Refining a minibinder against a VapC family toxin

The target is a VapC family toxin from a type II toxin-antitoxin system in Synechococcales. The binding site is mostly helical, with a stretch of strand and some loops, and it mixes hydrophobic and charged side chains.

Target sequence: MTPRPQASGFLLDTHALQWWWCSPRLLSEPVREVLRDPAQRVVVSAASWFELAEAHRAGQLPGLEVALERFPQLLEADGLGYLPVWPNHLQRAGRAARPRDAHYQADPGSVDRVDALLVAQAELENLLLISLDAGLLRLGARLFW

Starting binder, 63 residues: SNLSPEERSKVFKVNFMRLNLAALKEFFEKEDEIEDPDDEELYAELSDQVHDLYAQALEDFFS

In silico complex, binder last:
Amino acid sequence: MTPRPQASGFLLDTHALQWWWCSPRLLSEPVREVLRDPAQRVVVSAASWFELAEAHRAGQLPGLEVALERFPQLLEADGLGYLPVWPNHLQRAGRAARPRDAHYQADPGSVDRVDALLVAQAELENLLLISLDAGLLRLGARLFW
Amino acid sequence: SNLSPEERSKVFKVNFMRLNLAALKEFFEKEDEIEDPDDEELYAELSDQVHDLYAQALEDFFS
């Protein structure tokens, strides 16, 4: 009896989504093949929408006003699913992002909370995380590139 | 309302996506104000607030 595949689909990280929309040549060929294949389940998290909105408000991503306003329509047009942030995702990510050492006071190696949330969502929803961010390997993320 | 079932479902989907974004923004803003990052009861309270918002939206849609 052949075991089922471990992953139910793919979760794009925020940079991979930006590259798909703006500079798809920066994606690996395997990632582009997944994104072009309508049989593949590829989702984008509300966390990435939040991160883009925050970066735009900070003046770091000029020209994204239309994409942020029409985010749901752009995902649908590209055949991308939407992954809400559910309460169990938030709780799992909070535990992953916080130090477990009782003596921790100033650990500069703490993971960014959006990154921790994406990793938690990928694990809880059984998704492969499309990301080039090697830092996410520290969280045990199952990366696809 | 004059919307077909498909149109009503699509409108709800978009509205729910915007609610997710707003709830996450509020959660992170409240998280930024936490003095003790190990306060698990406070994190559970914040995530319960998100749950209550989503439950209300679903209840309103299906009523």

The binder has two helices joined by a loop. On the target, the first helix lies across Trp49, Phe50, Pro72 and Tyr82 and reaches Arg113, while the second meets Trp86, Pro87 and Leu90. Every structure and binding outcome here is computed, and none has been checked by experiment. Substitutions are always in the binder, and each variant is built from and compared with the working design, the best one so far.

The first variant combines p.Phe27Met and p.Phe28Leu. Binder Phe27 rests on target Leu90, while Phe28 lies against target Phe50 and Arg113 and hydrogen-bonds to the latter through its backbone. Predicted binding is much weaker, and no reliable pose emerges. Both replacements are hydrophobic, which suggests that the broad, flat shape of one or both rings matters.

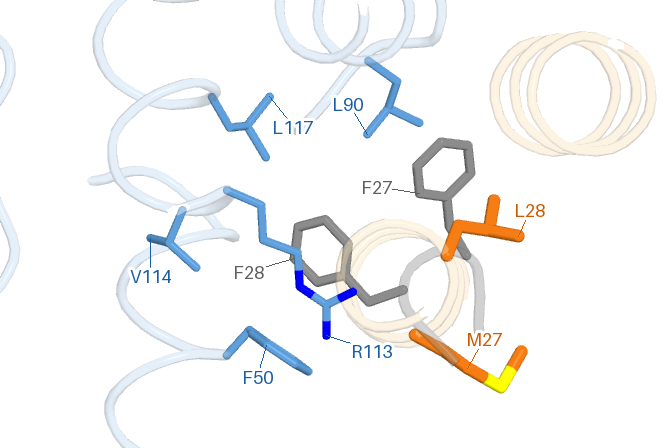
Substitutions p.Phe27Met and p.Phe28Leu on the earlier pose near target Phe50, Leu90 and Arg113, with old side chains gray, new ones orange and target residues blue. Here and below, any dashes link polar atoms that lie close in one sampled model; the description keeps to bonds found in a majority of the models.

Next come p.Met17Phe, p.Lys25Met and p.Phe28Gln. Binder Met17 touches target Pro72 and Tyr82, and Lys25 joins Phe28 on target Phe50, close to the like charge of target Arg57. The variant ranks far lower and cannot be placed with confidence. Any relief of charge repulsion may be outweighed by losing the ring at 28 or crowding position 17.

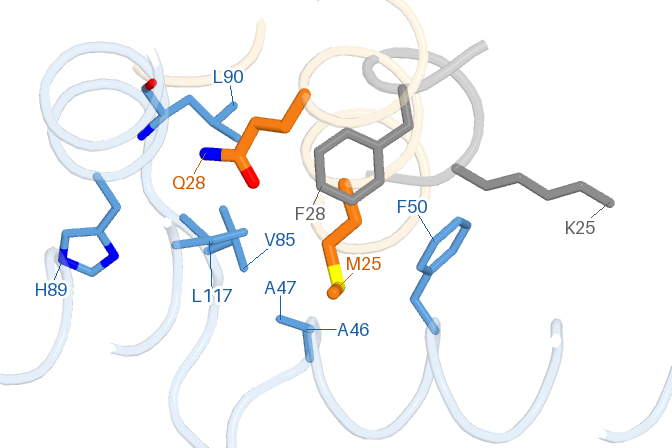
Substitutions p.Lys25Met and p.Phe28Gln on the earlier pose, with target Phe50, Leu90 and Leu117.

Another variant carries p.Lys10Asn, p.Lys25Phe and p.Pro37Glu. Binder Lys10 has no steady partner, Lys25 lies on target Phe50, and Pro37 meets target Arg98 through packing and a backbone hydrogen bond. It is predicted to bind far worse. Phe25 spreads over target Phe50, Ala53 and Glu54, but Asn10 only grazes target Glu76 and Glu37 only grazes Arg98. Binder Phe28 also loses its hydrogen bond. Extra contact at one position evidently need not improve the whole interface.

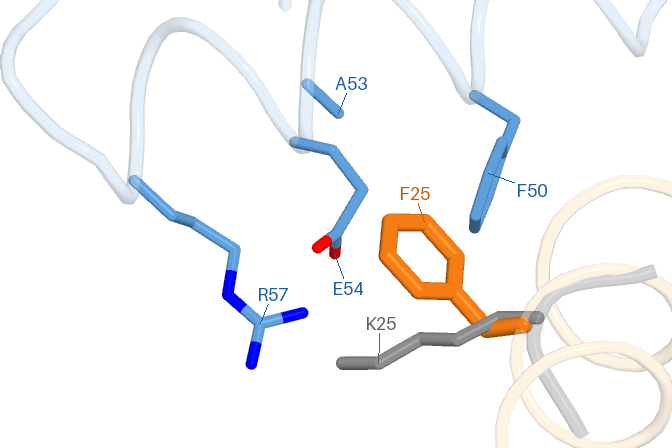
Substitution p.Lys25Phe beside target Phe50, Ala53, Glu54 and Arg57.

With p.Lys10Arg, p.Glu35Ala and p.Gln49Glu, three binder residues lacking steady target contacts change together. Predicted binding is stronger, and this becomes the working design. Arg10 forms a salt bridge with target Glu76, while Ala35 and Glu49 stay unengaged. Binder Asn20 gains a hydrogen bond to the backbone of target Val85, although Glu31 loses its bridge to target Arg113. Arginine's long reach and broad charged tip offer a plausible explanation, but its effect is not isolated.

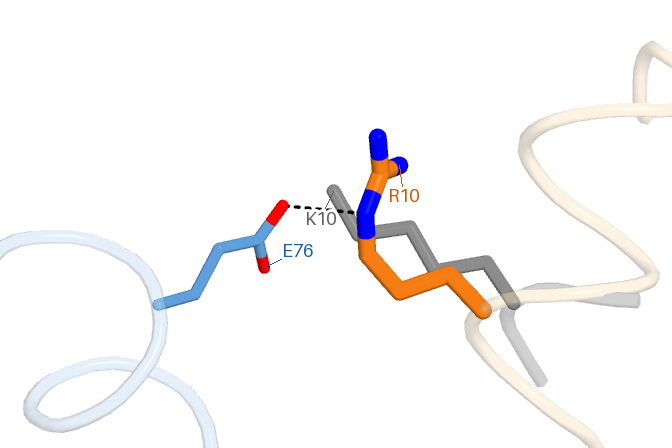
Substitution p.Lys10Arg with target Glu76.

The pair p.Met17Ile and p.His51Trp alters both helices. Binder Met17 sits against target Pro72 and Tyr82, and His51 against target Leu90 and Gln91. This variant ranks far lower, with no dependable pose. Branched isoleucine may fit poorly where flexible methionine lay, or tryptophan may be too bulky.

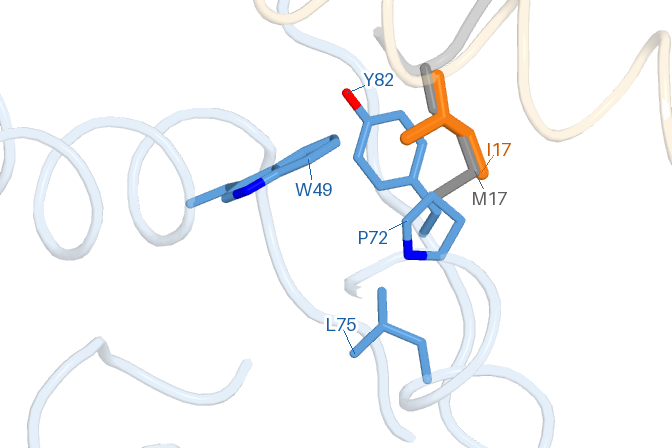
Substitution p.Met17Ile among target Trp49, Pro72, Leu75 and Tyr82.

In the variant with p.Asp32Glu and p.Tyr54Ile, the original Asp32 pairs with target Arg113. Binder Tyr54 hydrogen-bonds to the backbone of target Val85 and covers Val85, Pro87 and Leu90. Predicted binding falls sharply, leaving the pose uncertain. Isoleucine has neither tyrosine's ring nor its hydroxyl, and the longer glutamate may misplace its charge.

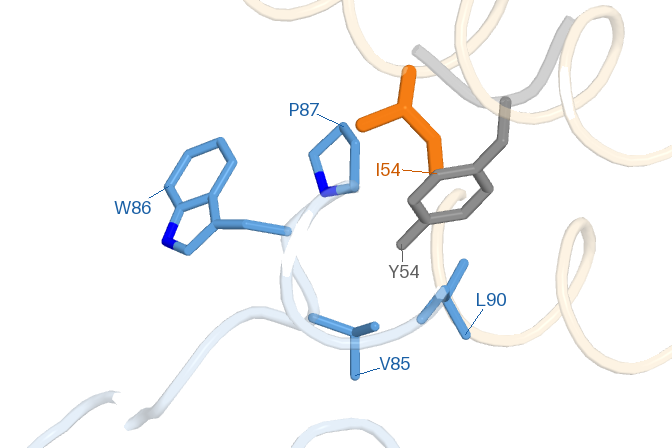
Substitution p.Tyr54Ile on the earlier pose, with target Val85, Trp86, Pro87 and Leu90.

Substitutions p.Ala35Lys and p.Leu53Ser replace residues that make no lasting contact with the target. The variant is predicted to bind much more weakly. Neither new residue touches the target, yet the binder shifts. Its Glu31 takes over from Asp32 at target Arg113, and its His51 leaves target Leu90 and Gln91. Direct contacts do not explain this, though serine could destabilize the second helix.

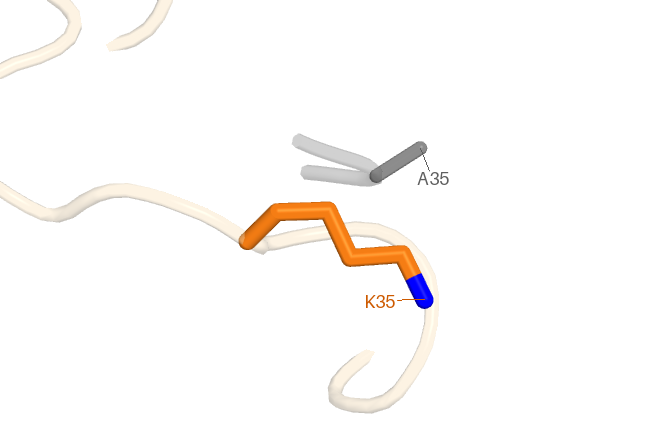
Substitution p.Ala35Lys, with the old binder laid onto the new pose and no target residue close enough to draw.

Now p.Asn20Met accompanies p.Phe27Ile. Binder Asn20 touches target Pro84 and hydrogen-bonds to target Tyr82 and the Val85 backbone, while Phe27 rests on target Leu90. The result ranks far lower and lacks a credible pose. Methionine cannot reproduce the amide's hydrogen bonds, and isoleucine may cover Leu90 less well than a ring.

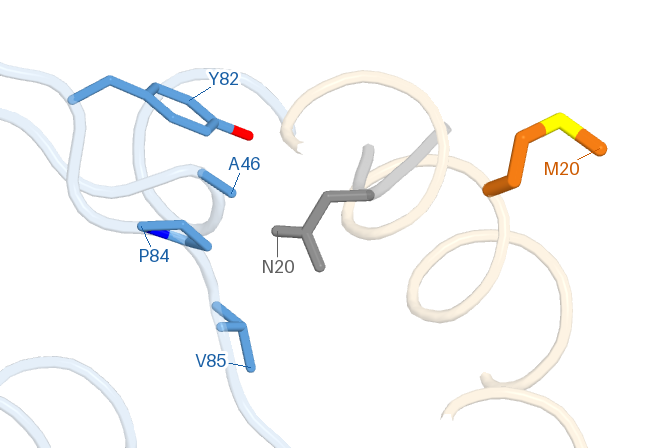
Substitution p.Asn20Met on the earlier pose, with target Ala46, Tyr82, Pro84 and Val85.

The next variant pairs p.Pro37Glu with p.Phe62Leu. In the working design, neither old residue holds a steady target contact. The variant is predicted to bind more tightly, and both substitutions are carried forward. Leu62 settles against target Trp86. Glu37 only brushes target Arg98, but binder Glu40 gains salt bridges to Arg98 and Arg100. Better hydrophobic fit and a loop that presents its acids differently could both contribute. Since p.Pro37Glu also appeared in a much weaker variant, it is no guarantee of improvement.

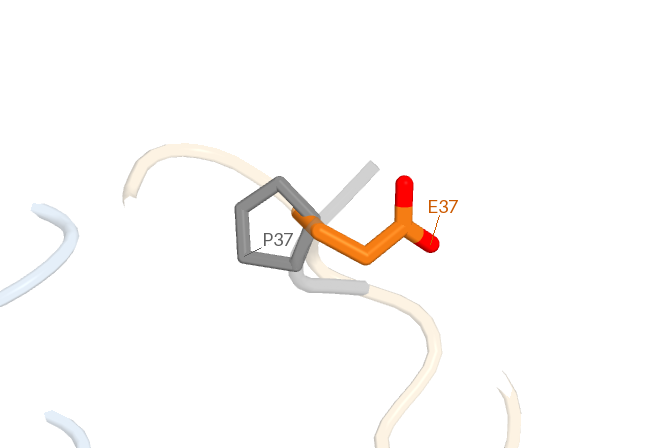
Substitution p.Pro37Glu, with no target residue close enough to draw.

From this new working design come p.Glu37Val, p.Asp38Glu and p.Tyr54Pro. Binder Glu37 skims target Arg98, Asp38 bridges to target Arg100, and Tyr54 binds around target Val85. Predicted binding is far weaker, and the placement is unresolved. Proline removes the tyrosine contacts and tends to break helices, making it a likely culprit.

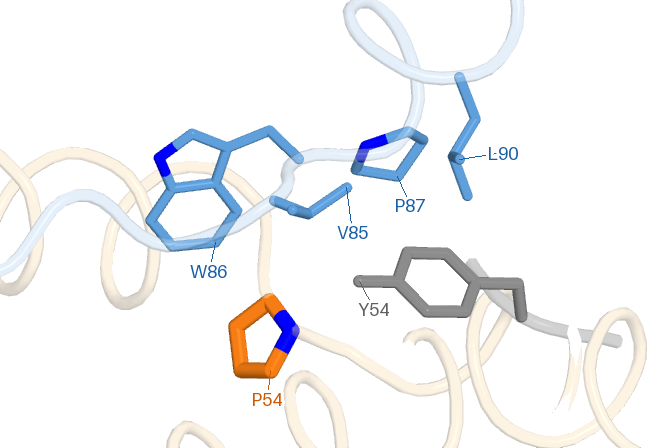
Substitution p.Tyr54Pro on the earlier pose, with target Val85, Trp86, Pro87 and Leu90.

Two of those positions change again with p.Asp38His and p.Tyr54Asn, replacing the partners of target Arg100 and Val85. This variant ranks far lower, and its pose moves. His38 finds no partner, and Asn54 touches target Trp86 instead of tyrosine's former neighbors. Binder Asn20 also loses its hydrogen bond to target Tyr82. Asparagine is polar but probably too short to stand in for tyrosine.

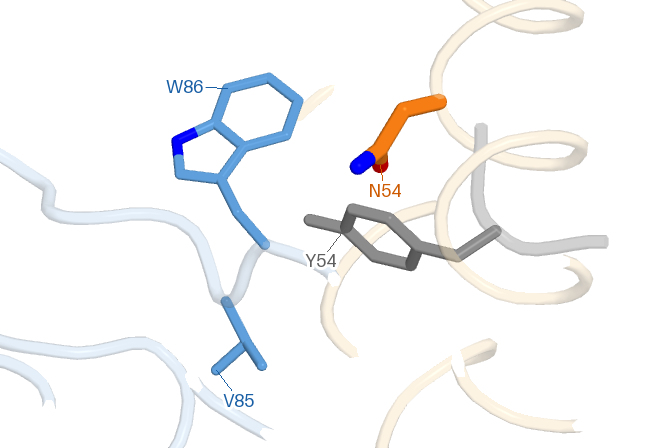
Substitution p.Tyr54Asn near target Val85 and Trp86, with the old binder laid onto the new pose.

Isoleucine enters three times with p.Glu31Ile, p.Ala35Ile and p.Asp38Ile. In the working design, Glu31 again pairs with target Arg113, the Ala35 backbone hydrogen-bonds to target His103, and Asp38 pairs with target Arg100. Predicted binding drops steeply, with no trustworthy pose. Hydrophobic side chains probably suit this basic patch poorly, since they cannot balance its charge.

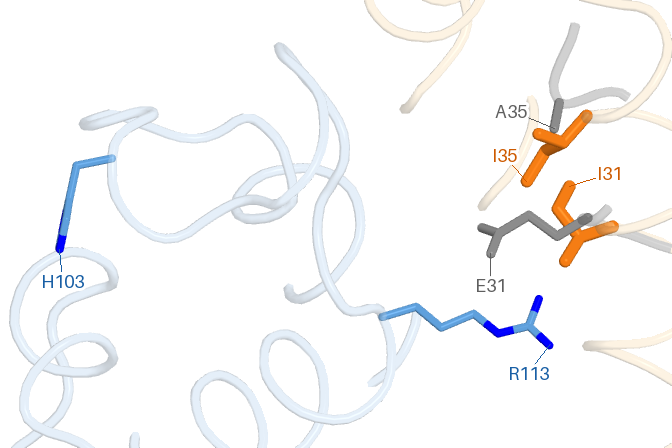
Substitutions p.Glu31Ile and p.Ala35Ile near target His103 and Arg113.

A further variant joins p.Asn20Met to p.Ala35Tyr. Binder Asn20 hydrogen-bonds to target Tyr82 and Val85, and Ala35 to target His103. It is predicted to bind far worse and has no well-defined pose. Losing the amide may again be responsible. Every variant enlarging Ala35 has also fared poorly, though always alongside other substitutions.

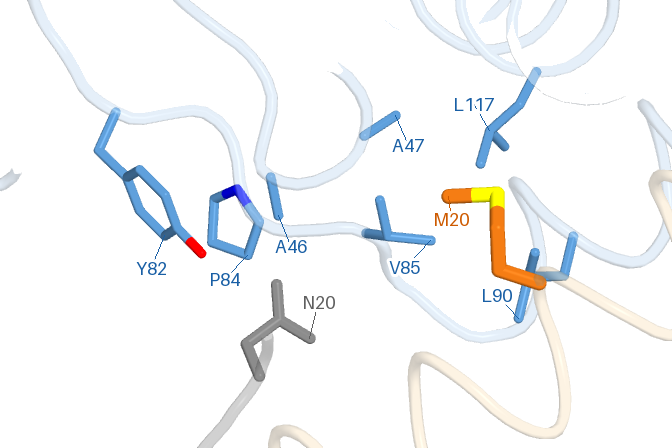
Substitution p.Asn20Met on the earlier pose, with target Tyr82, Pro84 and Val85.

Substitutions p.Phe16Gly and p.Phe28Leu replace two rings, the first lying on target Pro84 and Trp86 and the second on target Phe50 and Arg113. The variant ranks far lower, and the model cannot seat it reliably. Glycine removes a packing surface and loosens helices, while leucine cannot stack like phenylalanine.

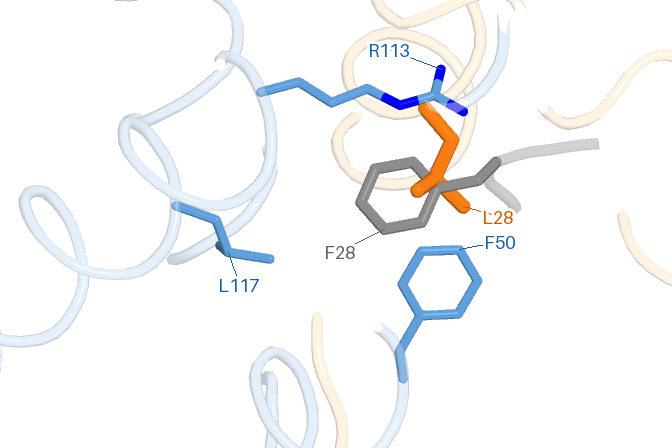
Substitution p.Phe28Leu on the earlier pose, with target Phe50, Arg113 and Leu117.

Next are p.Arg18Lys, p.Asn20Phe and p.Asp38Leu. Binder Arg18 lightly touches target Trp49, Glu69, Pro72 and Gln73, Asn20 hydrogen-bonds to target Tyr82 and Val85, and Asp38 pairs with target Arg100. Predicted binding is much weaker, with no convincing pose. The lost polar interactions at 20 and 38 seem likelier causes than the conservative change at 18.

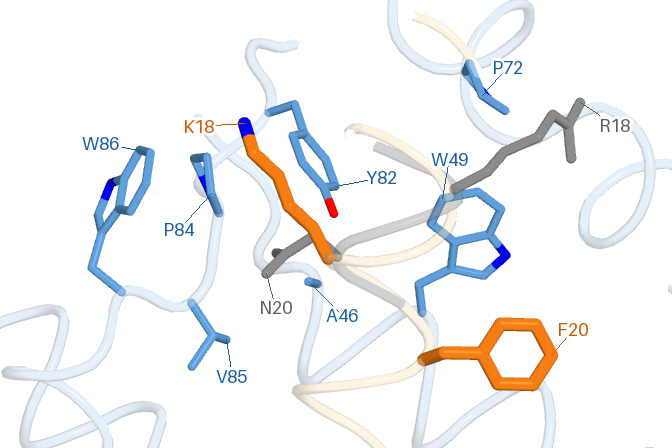
Substitutions p.Arg18Lys and p.Asn20Phe on the earlier pose, with target Trp49, Pro72, Tyr82 and Val85.

The set p.Asp32Glu, p.Asp36Asn and p.Glu37Leu alters a run of acids. Binder Asp32 bridges to target Arg113, while Asp36 and Glu37 graze target His103 and Arg98, respectively. The variant is predicted to bind much more weakly. None of the new residues holds a contact, and the binder shifts, pulling its Leu24 off target Ala47, Val85 and Leu90. Reduced negative charge may contribute, and keeping an acid at 32 does not preserve the bridge here.

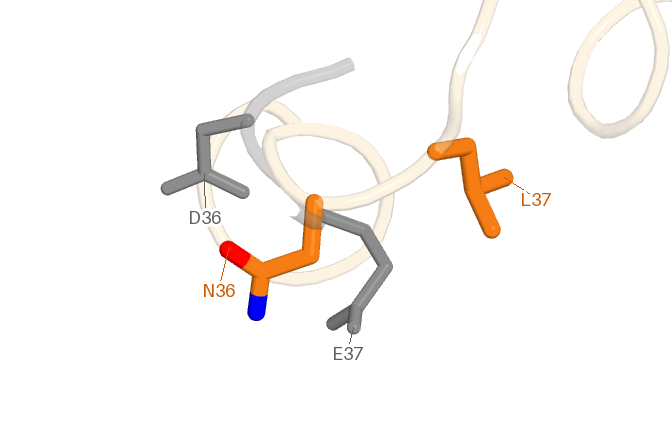
Substitutions p.Asp36Asn and p.Glu37Leu, with the old binder laid onto the new pose and no target residue close enough to draw.

In the first helix, p.Arg10Asn, p.Phe16Glu and p.Arg18Tyr come together. Binder Arg10 pairs with target Glu76, Phe16 covers target Pro84 and Trp86, and Arg18 makes only glancing contacts. This combination ranks far lower. Tyr18 packs against target Trp49 and Pro72 and hydrogen-bonds to the Glu69 backbone, but Asn10 and Glu16 engage nothing. The lost salt bridge and aromatic packing probably outweigh what tyrosine adds.

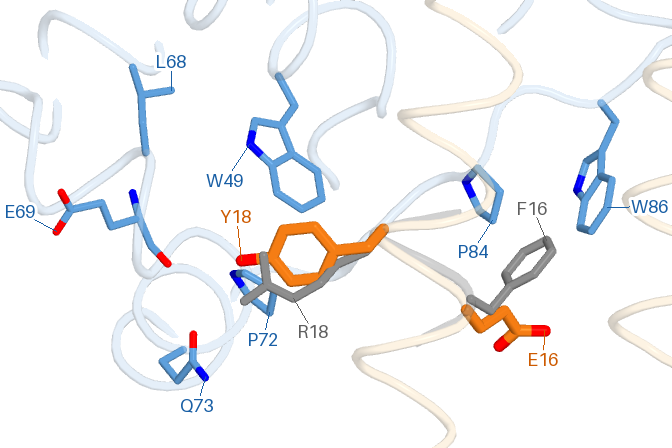
Substitutions p.Phe16Glu and p.Arg18Tyr, with target Trp49, Glu69, Pro72, Pro84 and Trp86.

With p.Asp38Glu and p.Leu58Ala, the residues replaced are an aspartate paired with target Arg100 and a leucine lying on target Trp86 and Pro87. Predicted binding is far weaker. Neither replacement keeps a contact, and binder Glu40 also lets go of Arg100. Alanine is probably too small to reach the hydrophobic surface, and glutamate may hold its charge in the wrong place.

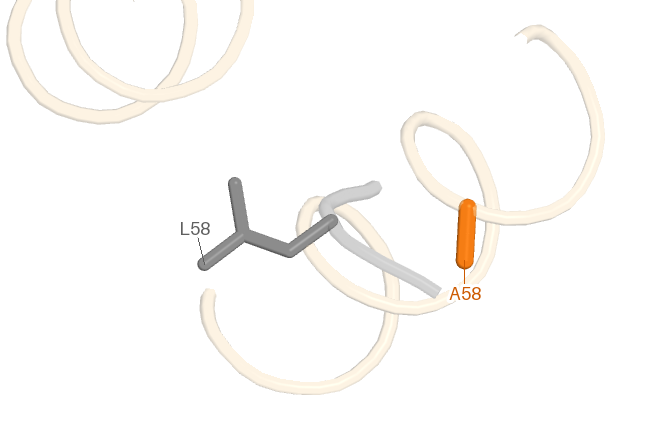
Substitution p.Leu58Ala, with the old binder laid onto the new pose and no target residue close enough to draw.

The best design overall carries p.Lys10Arg, p.Glu35Ala, p.Pro37Glu, p.Gln49Glu and p.Phe62Leu. It ranks far higher than the starting binder, and its interface is predicted with confidence.

Final sequence: SNLSPEERSRVFKVNFMRLNLAALKEFFEKEDEIADEDDEELYAELSDEVHDLYAQALEDFLS

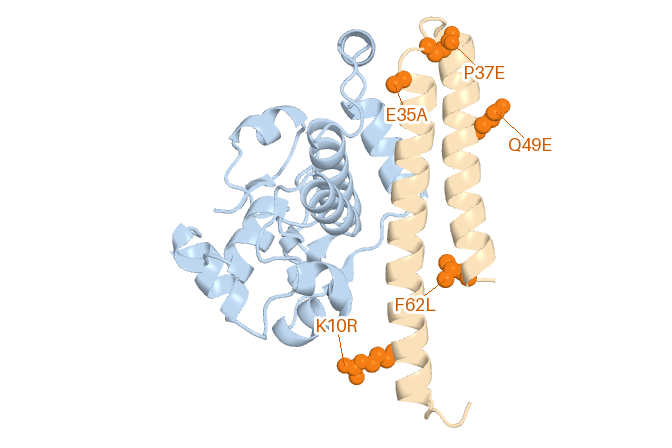
The final complex, with the target pale blue, the binder pale orange and side chains that differ from the start as orange spheres.

For this target, the predictions favor a hydrophobic center with matched charges at its edges, although every variant changes several residues and so leaves individual roles inferred. Binder Met17, Leu21, Leu24 and Phe28 together cover the surface around target Trp49, Phe50 and Tyr82, and Phe27 rests on target Leu90. Binder Phe16, Leu58 and Leu62 surround target Trp86. Within this center, binder Asn20 and Tyr54 supply hydrogen bonds to the backbone of target Val85, calling for a small amide and a long, hydroxyl-bearing ring.

At the edges, the predictions favor arginine at binder position 10 opposite target Glu76, and acids at 31, 32, 38 and 40 opposite target Arg113, Arg100 and Arg98. They argue against removing the interface rings, making position 20 or the acidic patch hydrophobic, enlarging Ala35, shrinking Leu58, or assuming that glutamate can replace aspartate at 32 or 38.